Researcher: The target is an MBL fold hydrolase from Bacteroidota: MISVKSFAFNPFQTNMYVLSDESLEAIVIDPSFSNAQEHAYFDSYILNNKLKLVGVFNTHLHFDHCLGAAYLDQKYGLNYAAHIDGLPFIDGAAKQASYYGLQITEIFAPKLFINGTDKIKFGKSELRILETPGHAAGSLCFVSDTDKFVITGDVLFKESIGRTDLPTGDLDLLLESIHTKLFSLGGDYKVYPGHGPKTSIAEEIARNPFLKFDEIP

The starting nanobody, numbered sequentially along its chain, is: EVQLVESGGGLVQAGDSLRLSCTASGRISSFATMAWFRQAPGKEREFVSVISWNGRITDYADSVRGRFSISADSAKNTVYLQMNSLKPEDTAVYYCAVVQFPLGPLRRLSLLYDHWGQGTQVTVSS

This is the structural model for those sequences.
Amino acid sequence: MISVKSFAFNPFQTNMYVLSDESLEAIVIDPSFSNAQEHAYFDSYILNNKLKLVGVFNTHLHFDHCLGAAYLDQKYGLNYAAHIDGLPFIDGAAKQASYYGLQITEIFAPKLFINGTDKIKFGKSELRILETPGHAAGSLCFVSDTDKFVITGDVLFKESIGRTDLPTGDLDLLLESIHTKLFSLGGDYKVYPGHGPKTSIAEEIARNPFLKFDEIP
Amino acid sequence: EVQLVESGGGLVQAGDSLRLSCTASGRISSFATMAWFRQAPGKEREFVSVISWNGRITDYADSVRGRFSISADSAKNTVYLQMNSLKPEDTAVYYCAVVQFPLGPLRRLSLLYDHWGQGTQVTVSS
Repeated sequence: MISVKSFAFNPFQTNMYVLSDESLEAIVIDPSFSNAQEHAYFDSYILNNKLKLVGVFNTHLHFDHCLGAAYLDQKYGLNYAAHIDGLPFIDGAAKQASYYGLQITEIFAPKLFINGTDKIKFGKSELRILETPGHAAGSLCFVSDTDKFVITGDVLFKESIGRTDLPTGDLDLLLESIHTKLFSLGGDYKVYPGHGPKTSIAEEIARNPFLKFDEIP
Repeated sequence: EVQLVESGGGLVQAGDSLRLSCTASGRISSFATMAWFRQAPGKEREFVSVISWNGRITDYADSVRGRFSISADSAKNTVYLQMNSLKPEDTAVYYCAVVQFPLGPLRRLSLLYDHWGQGTQVTVSS
């Protein structure tokens, strides 16, 4: 059974996930920590739980989801993986971080590339990958069918959806991704979003104000 | 580009009510998020209340919950903040802000709002 630990780091309260199973192998999704205090908090969690980090994966390459990638490379020897279509976001990421007062001088590009035909494996666990564009090019969701959850990045939130006004954003495409890729998973799947509290597919079908396709105003 | 104009500020006594208005010039997306923030002298700007334009989502800072009420009139391109049971600590410049996209759990983060009004002063004397 996969354990899902979340940390809300940086001024955007971006959810970083640590997934582990009974093997004590663990992966990081969206390394969002941005300063030494957040690094120490994460490191203590890894140490206290005797976890062995074996991979780092990104849902997408907006800067607030990448802030901690260099630290994981330096401290744990792990470069991160993402969809290649997100690479253009890296070029401006350090400037964006600087505008928000973060002391990050460089955000390195991922050296590993994944897409919807790949699987993520750690310990005895496996995640499949959904390509879910509309918020940002190269957006991915990570699914565990065994433990019935999906990590959605900035595609689907509790009672909201990803913004689509930034470069490569497309509202119709985002809605199509949610409807065809996420709503088809089944209502009992838990949703672990890039920001804010967890939810479920059933909850968002029933109550998301941006996804009520059958409701007449 | 949308522009926001706040109005309705003034000097009132503790316990009084006041209604602020924020009128937008230009189109507001049905996916927009609109909010009120305030800044007291010598303090940082803080979140007051938020409303989603096309949804029925509202939220309030704990310090105003139960006393303030946010509403929108899309026909008038206007957001209102009804402020009841005013206290001296509510004294601040009140700013209206908007983004043309959903913010979800980020609705309280001032750094994500792109368009701001000039502010309206509210002063509550004891």

Modeller: All structures and binding effects discussed here are computed predictions, not experimental measurements.

Researcher: What does G104Y+L111W, in the nanobody's CDR3, do?

Modeller: The pair is computed to be strongly unfavorable. Originally, the backbone of binder Gly104 hydrogen-bonds to target Ser160, and binder Leu111 rests against target Phe12 and Tyr100. The candidate cannot be placed reliably on the target. Either large ring might crowd the interface, or the loop may need glycine's flexibility. The starting design stays.

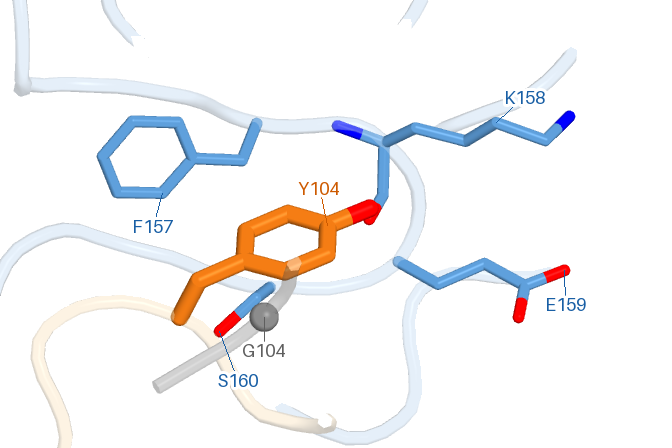
G104Y is overlaid on the earlier pose, with the old residue gray, the new one orange, and target Phe157, Lys158, Glu159 and Ser160 blue. The close-ups each come from a single predicted structure, whose polar contacts are dashed; the text counts only contacts that most of the models share.

Researcher: How about F101P+R107G in the same loop?

Modeller: That gives a far poorer predicted binder and is dropped. Binder Phe101 lies against target Arg163 and Asp165, while binder Arg107 has no stable partner. After the mutations, no dependable binding position emerges. Proline removes an aromatic surface and constrains the backbone, though the new glycine could also loosen the loop.

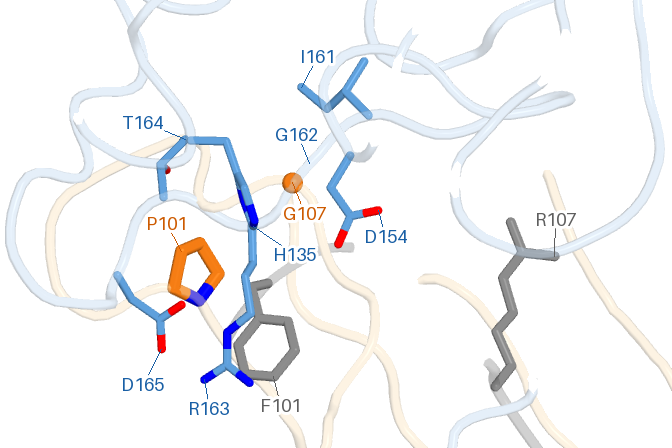
F101P+R107G is overlaid on the earlier pose, near target Arg163, Thr164 and Asp165.

Researcher: And I57V+P102V, in CDR2 and CDR3?

Modeller: This candidate is a better predicted binder and becomes the best design so far. Binder Val102 keeps proline's contact with target Phe210 and adds target Ile161, suggesting a fuller fit to this hydrophobic patch. Binder residue 57 switches from target Pro209 to Phe210. The Gly104 hydrogen bond disappears, but so does a potentially repulsive approach between binder Asp114 and target Asp165. Neither mutation can be credited alone.

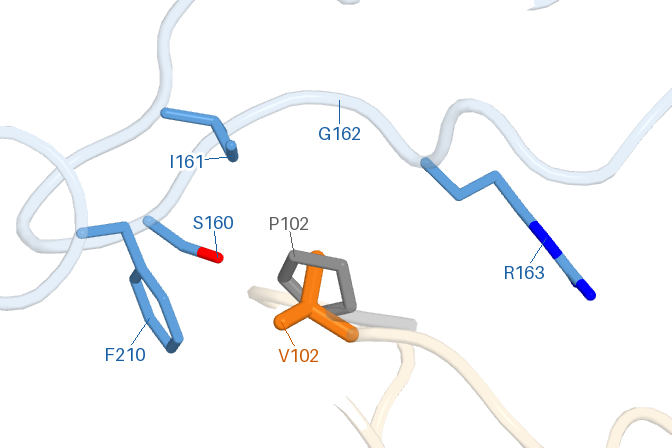
P102V is shown with target Ile161, Arg163 and Phe210.

Researcher: What happens with N54L+V99W+L106T+L109W?

Modeller: The set is computed to be highly unfavorable and is not kept. Beforehand, binder Asn54 and Val99 only graze target Phe210 and Arg163, respectively. Binder Leu106 and Leu109 both meet target Phe12, with Leu106 also against target His195. The candidate's placement is too uncertain to give new contacts, so crowding by tryptophan and loss of leucine packing are only possibilities.

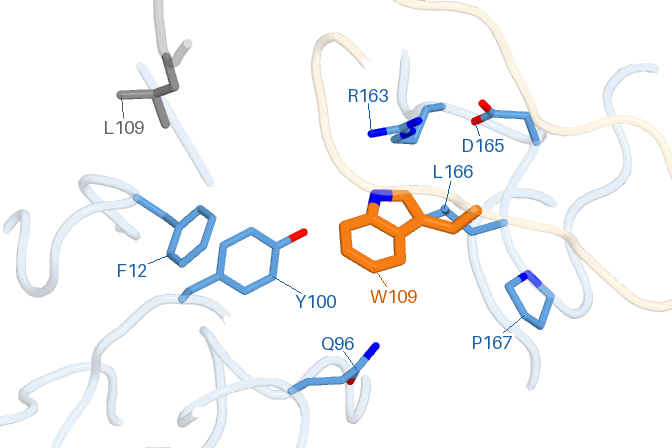
L109W is overlaid on the earlier pose, near target Phe12, Tyr100 and Asp165.

Researcher: What about A32G+N54R+V57I+V102H, spanning all three CDRs?

Modeller: Together they are computed to be favorable, and all carry forward. Binder His102 retains target Ile161 and Phe210 and adds Arg163, perhaps because a flat ring reaches further than valine. Binder Arg54 brushes target Ile216 instead of Phe210, and the restored Ile57 only skims target Glu159, Pro209 and Phe210. Binder residue 32 has no lasting contact in either form. The gain comes despite binder Pro105 losing target Gly196 and binder Leu106 losing target Phe12.

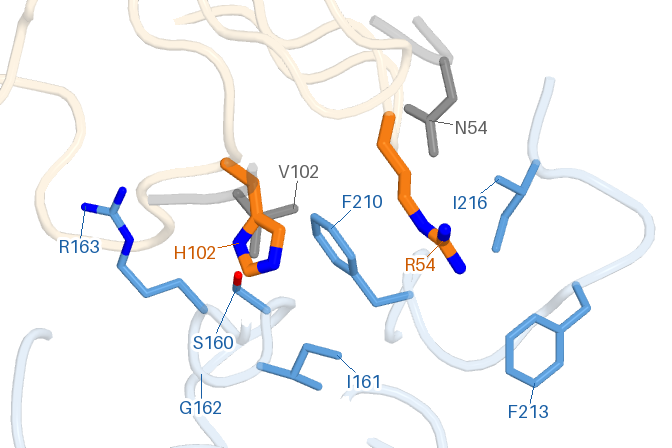
V102H+N54R is shown with target Ile161, Arg163, Phe210 and Ile216.

Researcher: How does S30R+H102F fare?

Modeller: It is a better predicted binder, and now the best design so far. Binder Phe102 keeps histidine's partners and adds target Gly162. A nonpolar ring plausibly suits target Ile161 and Phe210 while lying along Arg163. However, binder residue 30 in CDR1, previously without a steady partner, now lightly touches target Pro217, so either mutation could contribute.

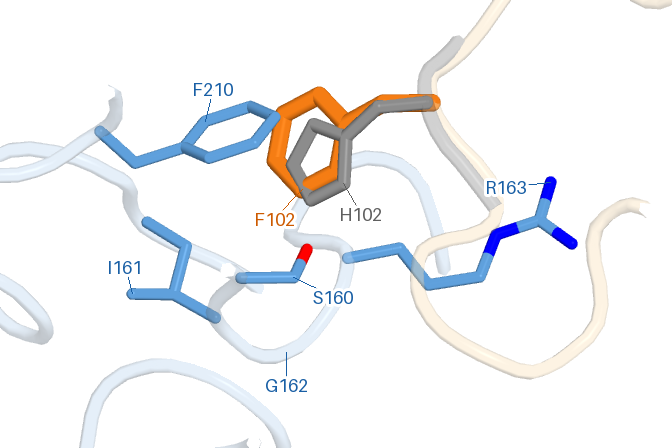
H102F is shown with target Ile161, Gly162, Arg163 and Phe210.

Researcher: What does R54S+F101P do to that design?

Modeller: It makes a much poorer predicted binder and is set aside. Binder Arg54 by now rests on target Pro217, which serine scarcely reaches. Binder Pro101 keeps target Arg163 and Asp165 but loses Thr164. Its neighbor Phe102 loses target Ile161 and Arg163, and binder Ile57 loses target Phe210. This suggests that proline disturbs the loop beyond its own position.

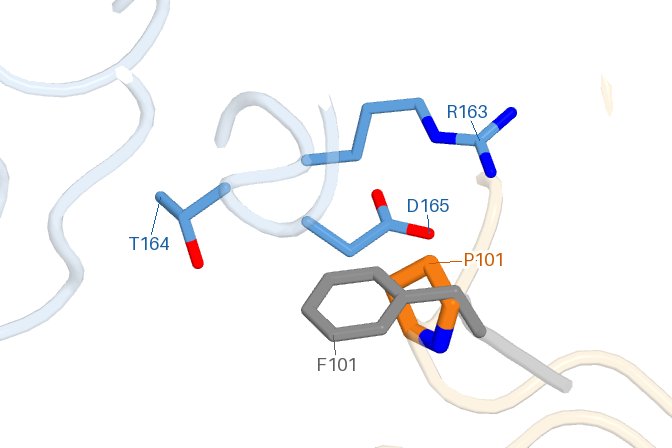
F101P is shown with target Arg163, Thr164 and Asp165.

Researcher: And R54N+L112Q?

Modeller: This pair is computed to be very unfavorable, so neither is adopted. Binder Arg54 and Leu112 lie against target Pro217 and Phe12, respectively, whereas the candidate has no trustworthy docked position. Earlier designs accommodate Asn54, so suspicion falls more on putting polar glutamine beside the target's phenyl ring.

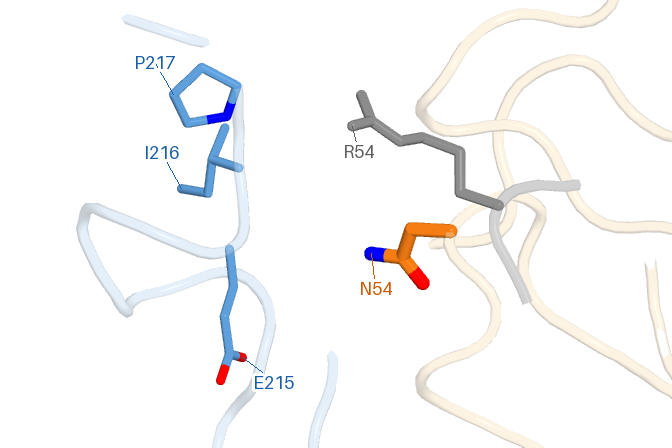
R54N is shown with target Glu215, Ile216 and Pro217.

Researcher: What comes of L103W+P105Q in CDR3?

Modeller: A far poorer predicted binder, which is discarded. The nanobody shifts on the target. Its residue 103 goes from grazing target Arg163 to lying on His195, while its residue 105 trades target Phe157 and His195 for Pro197. New contacts appear, including a hydrogen bond from binder Ser52 to the backbone of target Pro217. They apparently cannot offset the losses, as binder Phe101 also leaves target Thr164 and Asp165, and binder Ile57 leaves target Phe210.

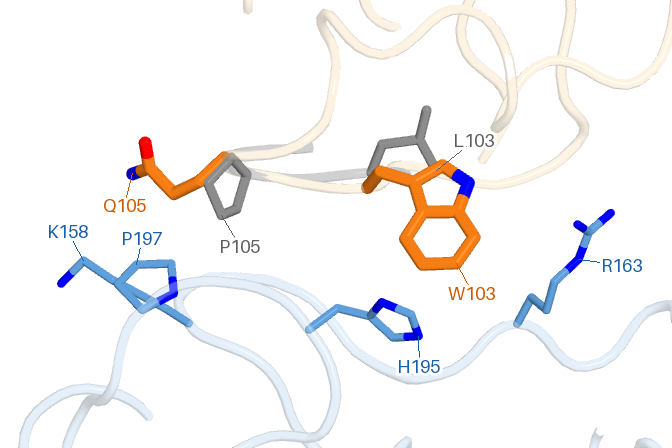
P105Q+L103W is shown near target Arg163, His195 and Pro197, with the old binder overlaid on the new pose.

Researcher: How about R54S+F102H?

Modeller: It is computed to be roughly neutral, and the best design so far stands. Binder Ser54 maintains the contact with target Pro217. Binder His102 loses target Gly162 but holds Ile161, Arg163 and Phe210. Unless the effects cancel, either ring serves here and Arg54 is dispensable. That also points toward proline as the problem in R54S+F101P.

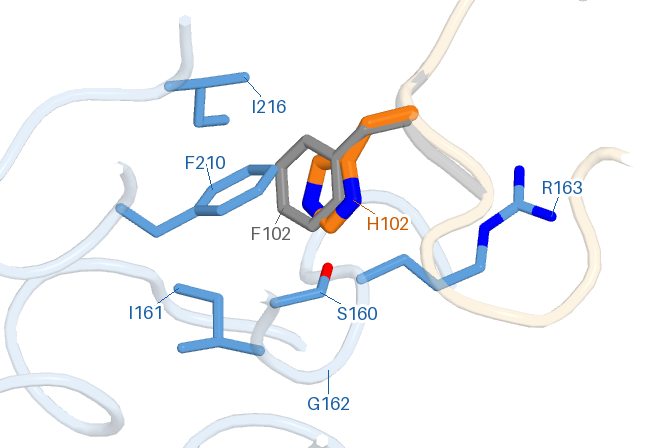
F102H is shown with target Ile161, Gly162, Arg163 and Phe210.

Researcher: What is the result of R30K+F31L+F102K+L109I?

Modeller: The combination is computed to be strongly unfavorable and is left behind. It alters the binder residues beside target Pro217, Leu171, the Ile161 and Phe210 patch, and Phe12, respectively, and no reliable complex results. Charged, flexible lysine seems ill suited to replace the ring at 102, but the other mutations may share the blame.

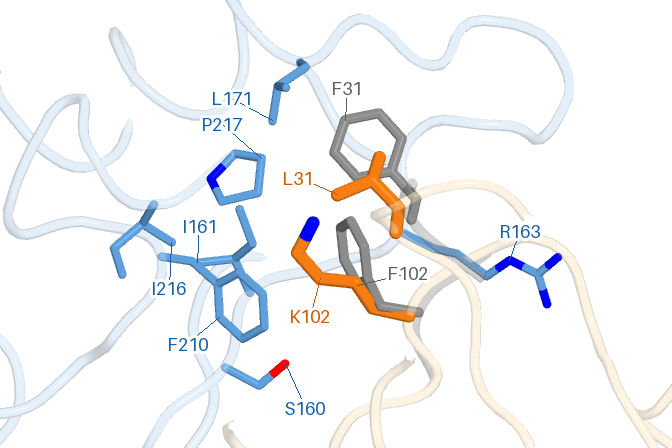
F102K+F31L is shown with target Ile161, Arg163, Leu171 and Phe210.

Researcher: And S52G+R56L+F101P+L109H?

Modeller: This is a much poorer predicted binder, so nothing carries over. In CDR2, binder Ser52 and Arg56 meet target Pro217 and Glu215. In CDR3, Phe101 covers target Arg163 through Asp165, and Leu109 meets target Phe12. Where their replacements sit is unresolved. F101P is again suspect, although removing a positive charge beside glutamate or making position 109 more polar could also hurt.

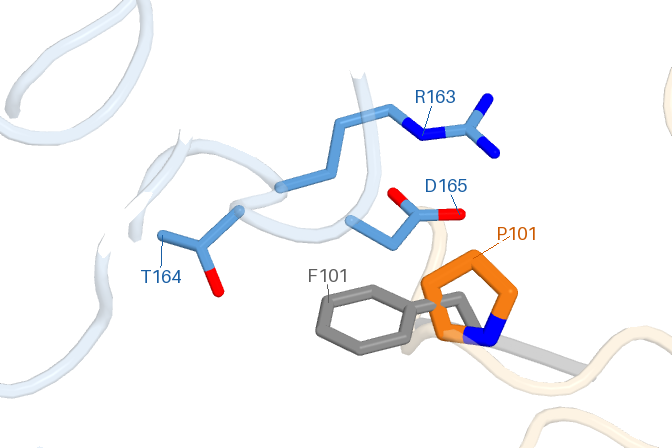
F101P is shown beside target Arg163, Thr164 and Asp165.

Researcher: What about L109F+L111I?

Modeller: The pair is computed to be highly unfavorable and is not retained. Binder Phe109 keeps target Phe12 and adds Gln13, while binder Ile111 keeps target Phe12 and Tyr100 but loses Pro11. These modest differences do not explain so large a drop. Both replacements are hydrophobic, so leucine's particular shape may matter.

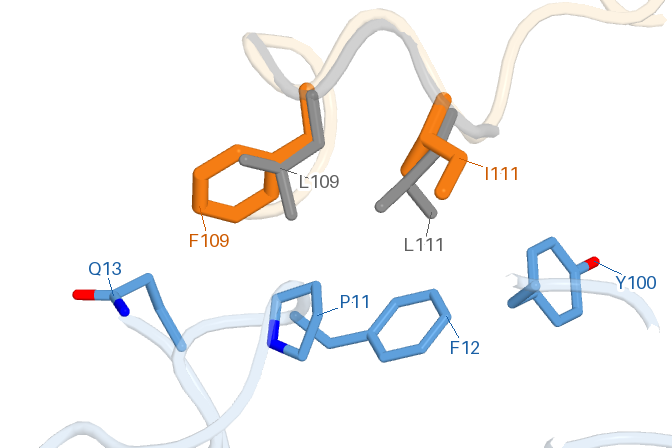
L111I+L109F is shown with target Pro11, Phe12, Gln13 and Tyr100.

Researcher: How does F101G+P105N turn out?

Modeller: It is a far poorer predicted binder, and the best design so far remains. The mutations remove the binder's phenyl ring from target Arg163 through Asp165, and its proline ring from target Phe157 and His195. No convincing bound arrangement is found. Lost packing and a floppier CDR3 are both plausible causes.

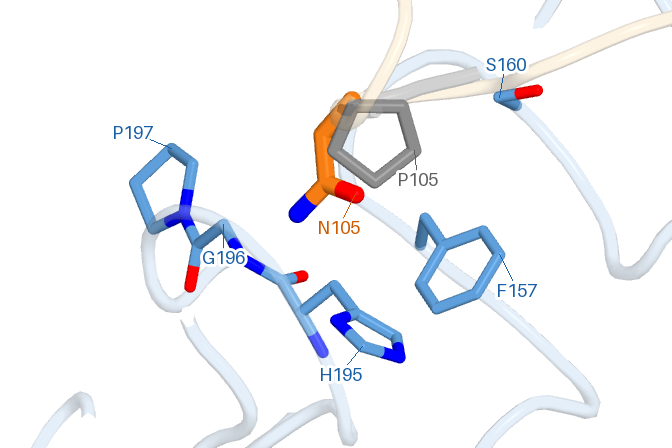
P105N is overlaid on the earlier pose, near target Phe157, His195 and Gly196.

Researcher: Which design is best overall?

Modeller: The one carrying S30R+A32G+N54R+P102F relative to the start. It is a far better predicted binder than the original, with a confidently modelled interface: EVQLVESGGGLVQAGDSLRLSCTASGRISRFGTMAWFRQAPGKEREFVSVISWRGRITDYADSVRGRFSISADSAKNTVYLQMNSLKPEDTAVYYCAVVQFFLGPLRRLSLLYDHWGQGTQVTVSS

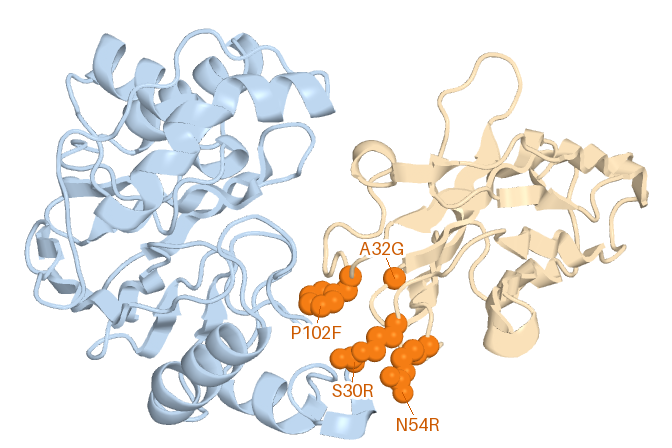
The final complex shows the target in pale blue and the binder in pale orange, with side chains that differ from the start as orange spheres.

Researcher: What does this target want from a binder?

Modeller: The predictions favor a largely hydrophobic CDR3 with adjacent aromatic rings. Binder Phe101 covers target Arg163 through Asp165, while phenylalanine or histidine at binder position 102 spans target Ile161, Arg163 and Phe210. They also favor keeping binder Pro105 against target Phe157 and His195, binder Leu106 against that histidine, and binder leucines 109, 111 and 112 around target Phe12.

In the other loops, binder Phe31 and Ile57 offer nonpolar surfaces to target Leu171 and Phe210, while binder Ser52 and Arg56 meet target Pro217 and Glu215. Binder position 54 appears to accept arginine or serine.

The predictions disfavor candidates with proline or glycine at 101, lysine at 102, polar amides at 105, or extra bulk at 103 or 104. They also disfavor replacing the leucines around target Phe12, even with other hydrophobic residues. Because every candidate combines mutations, these preferences at individual positions remain inferences.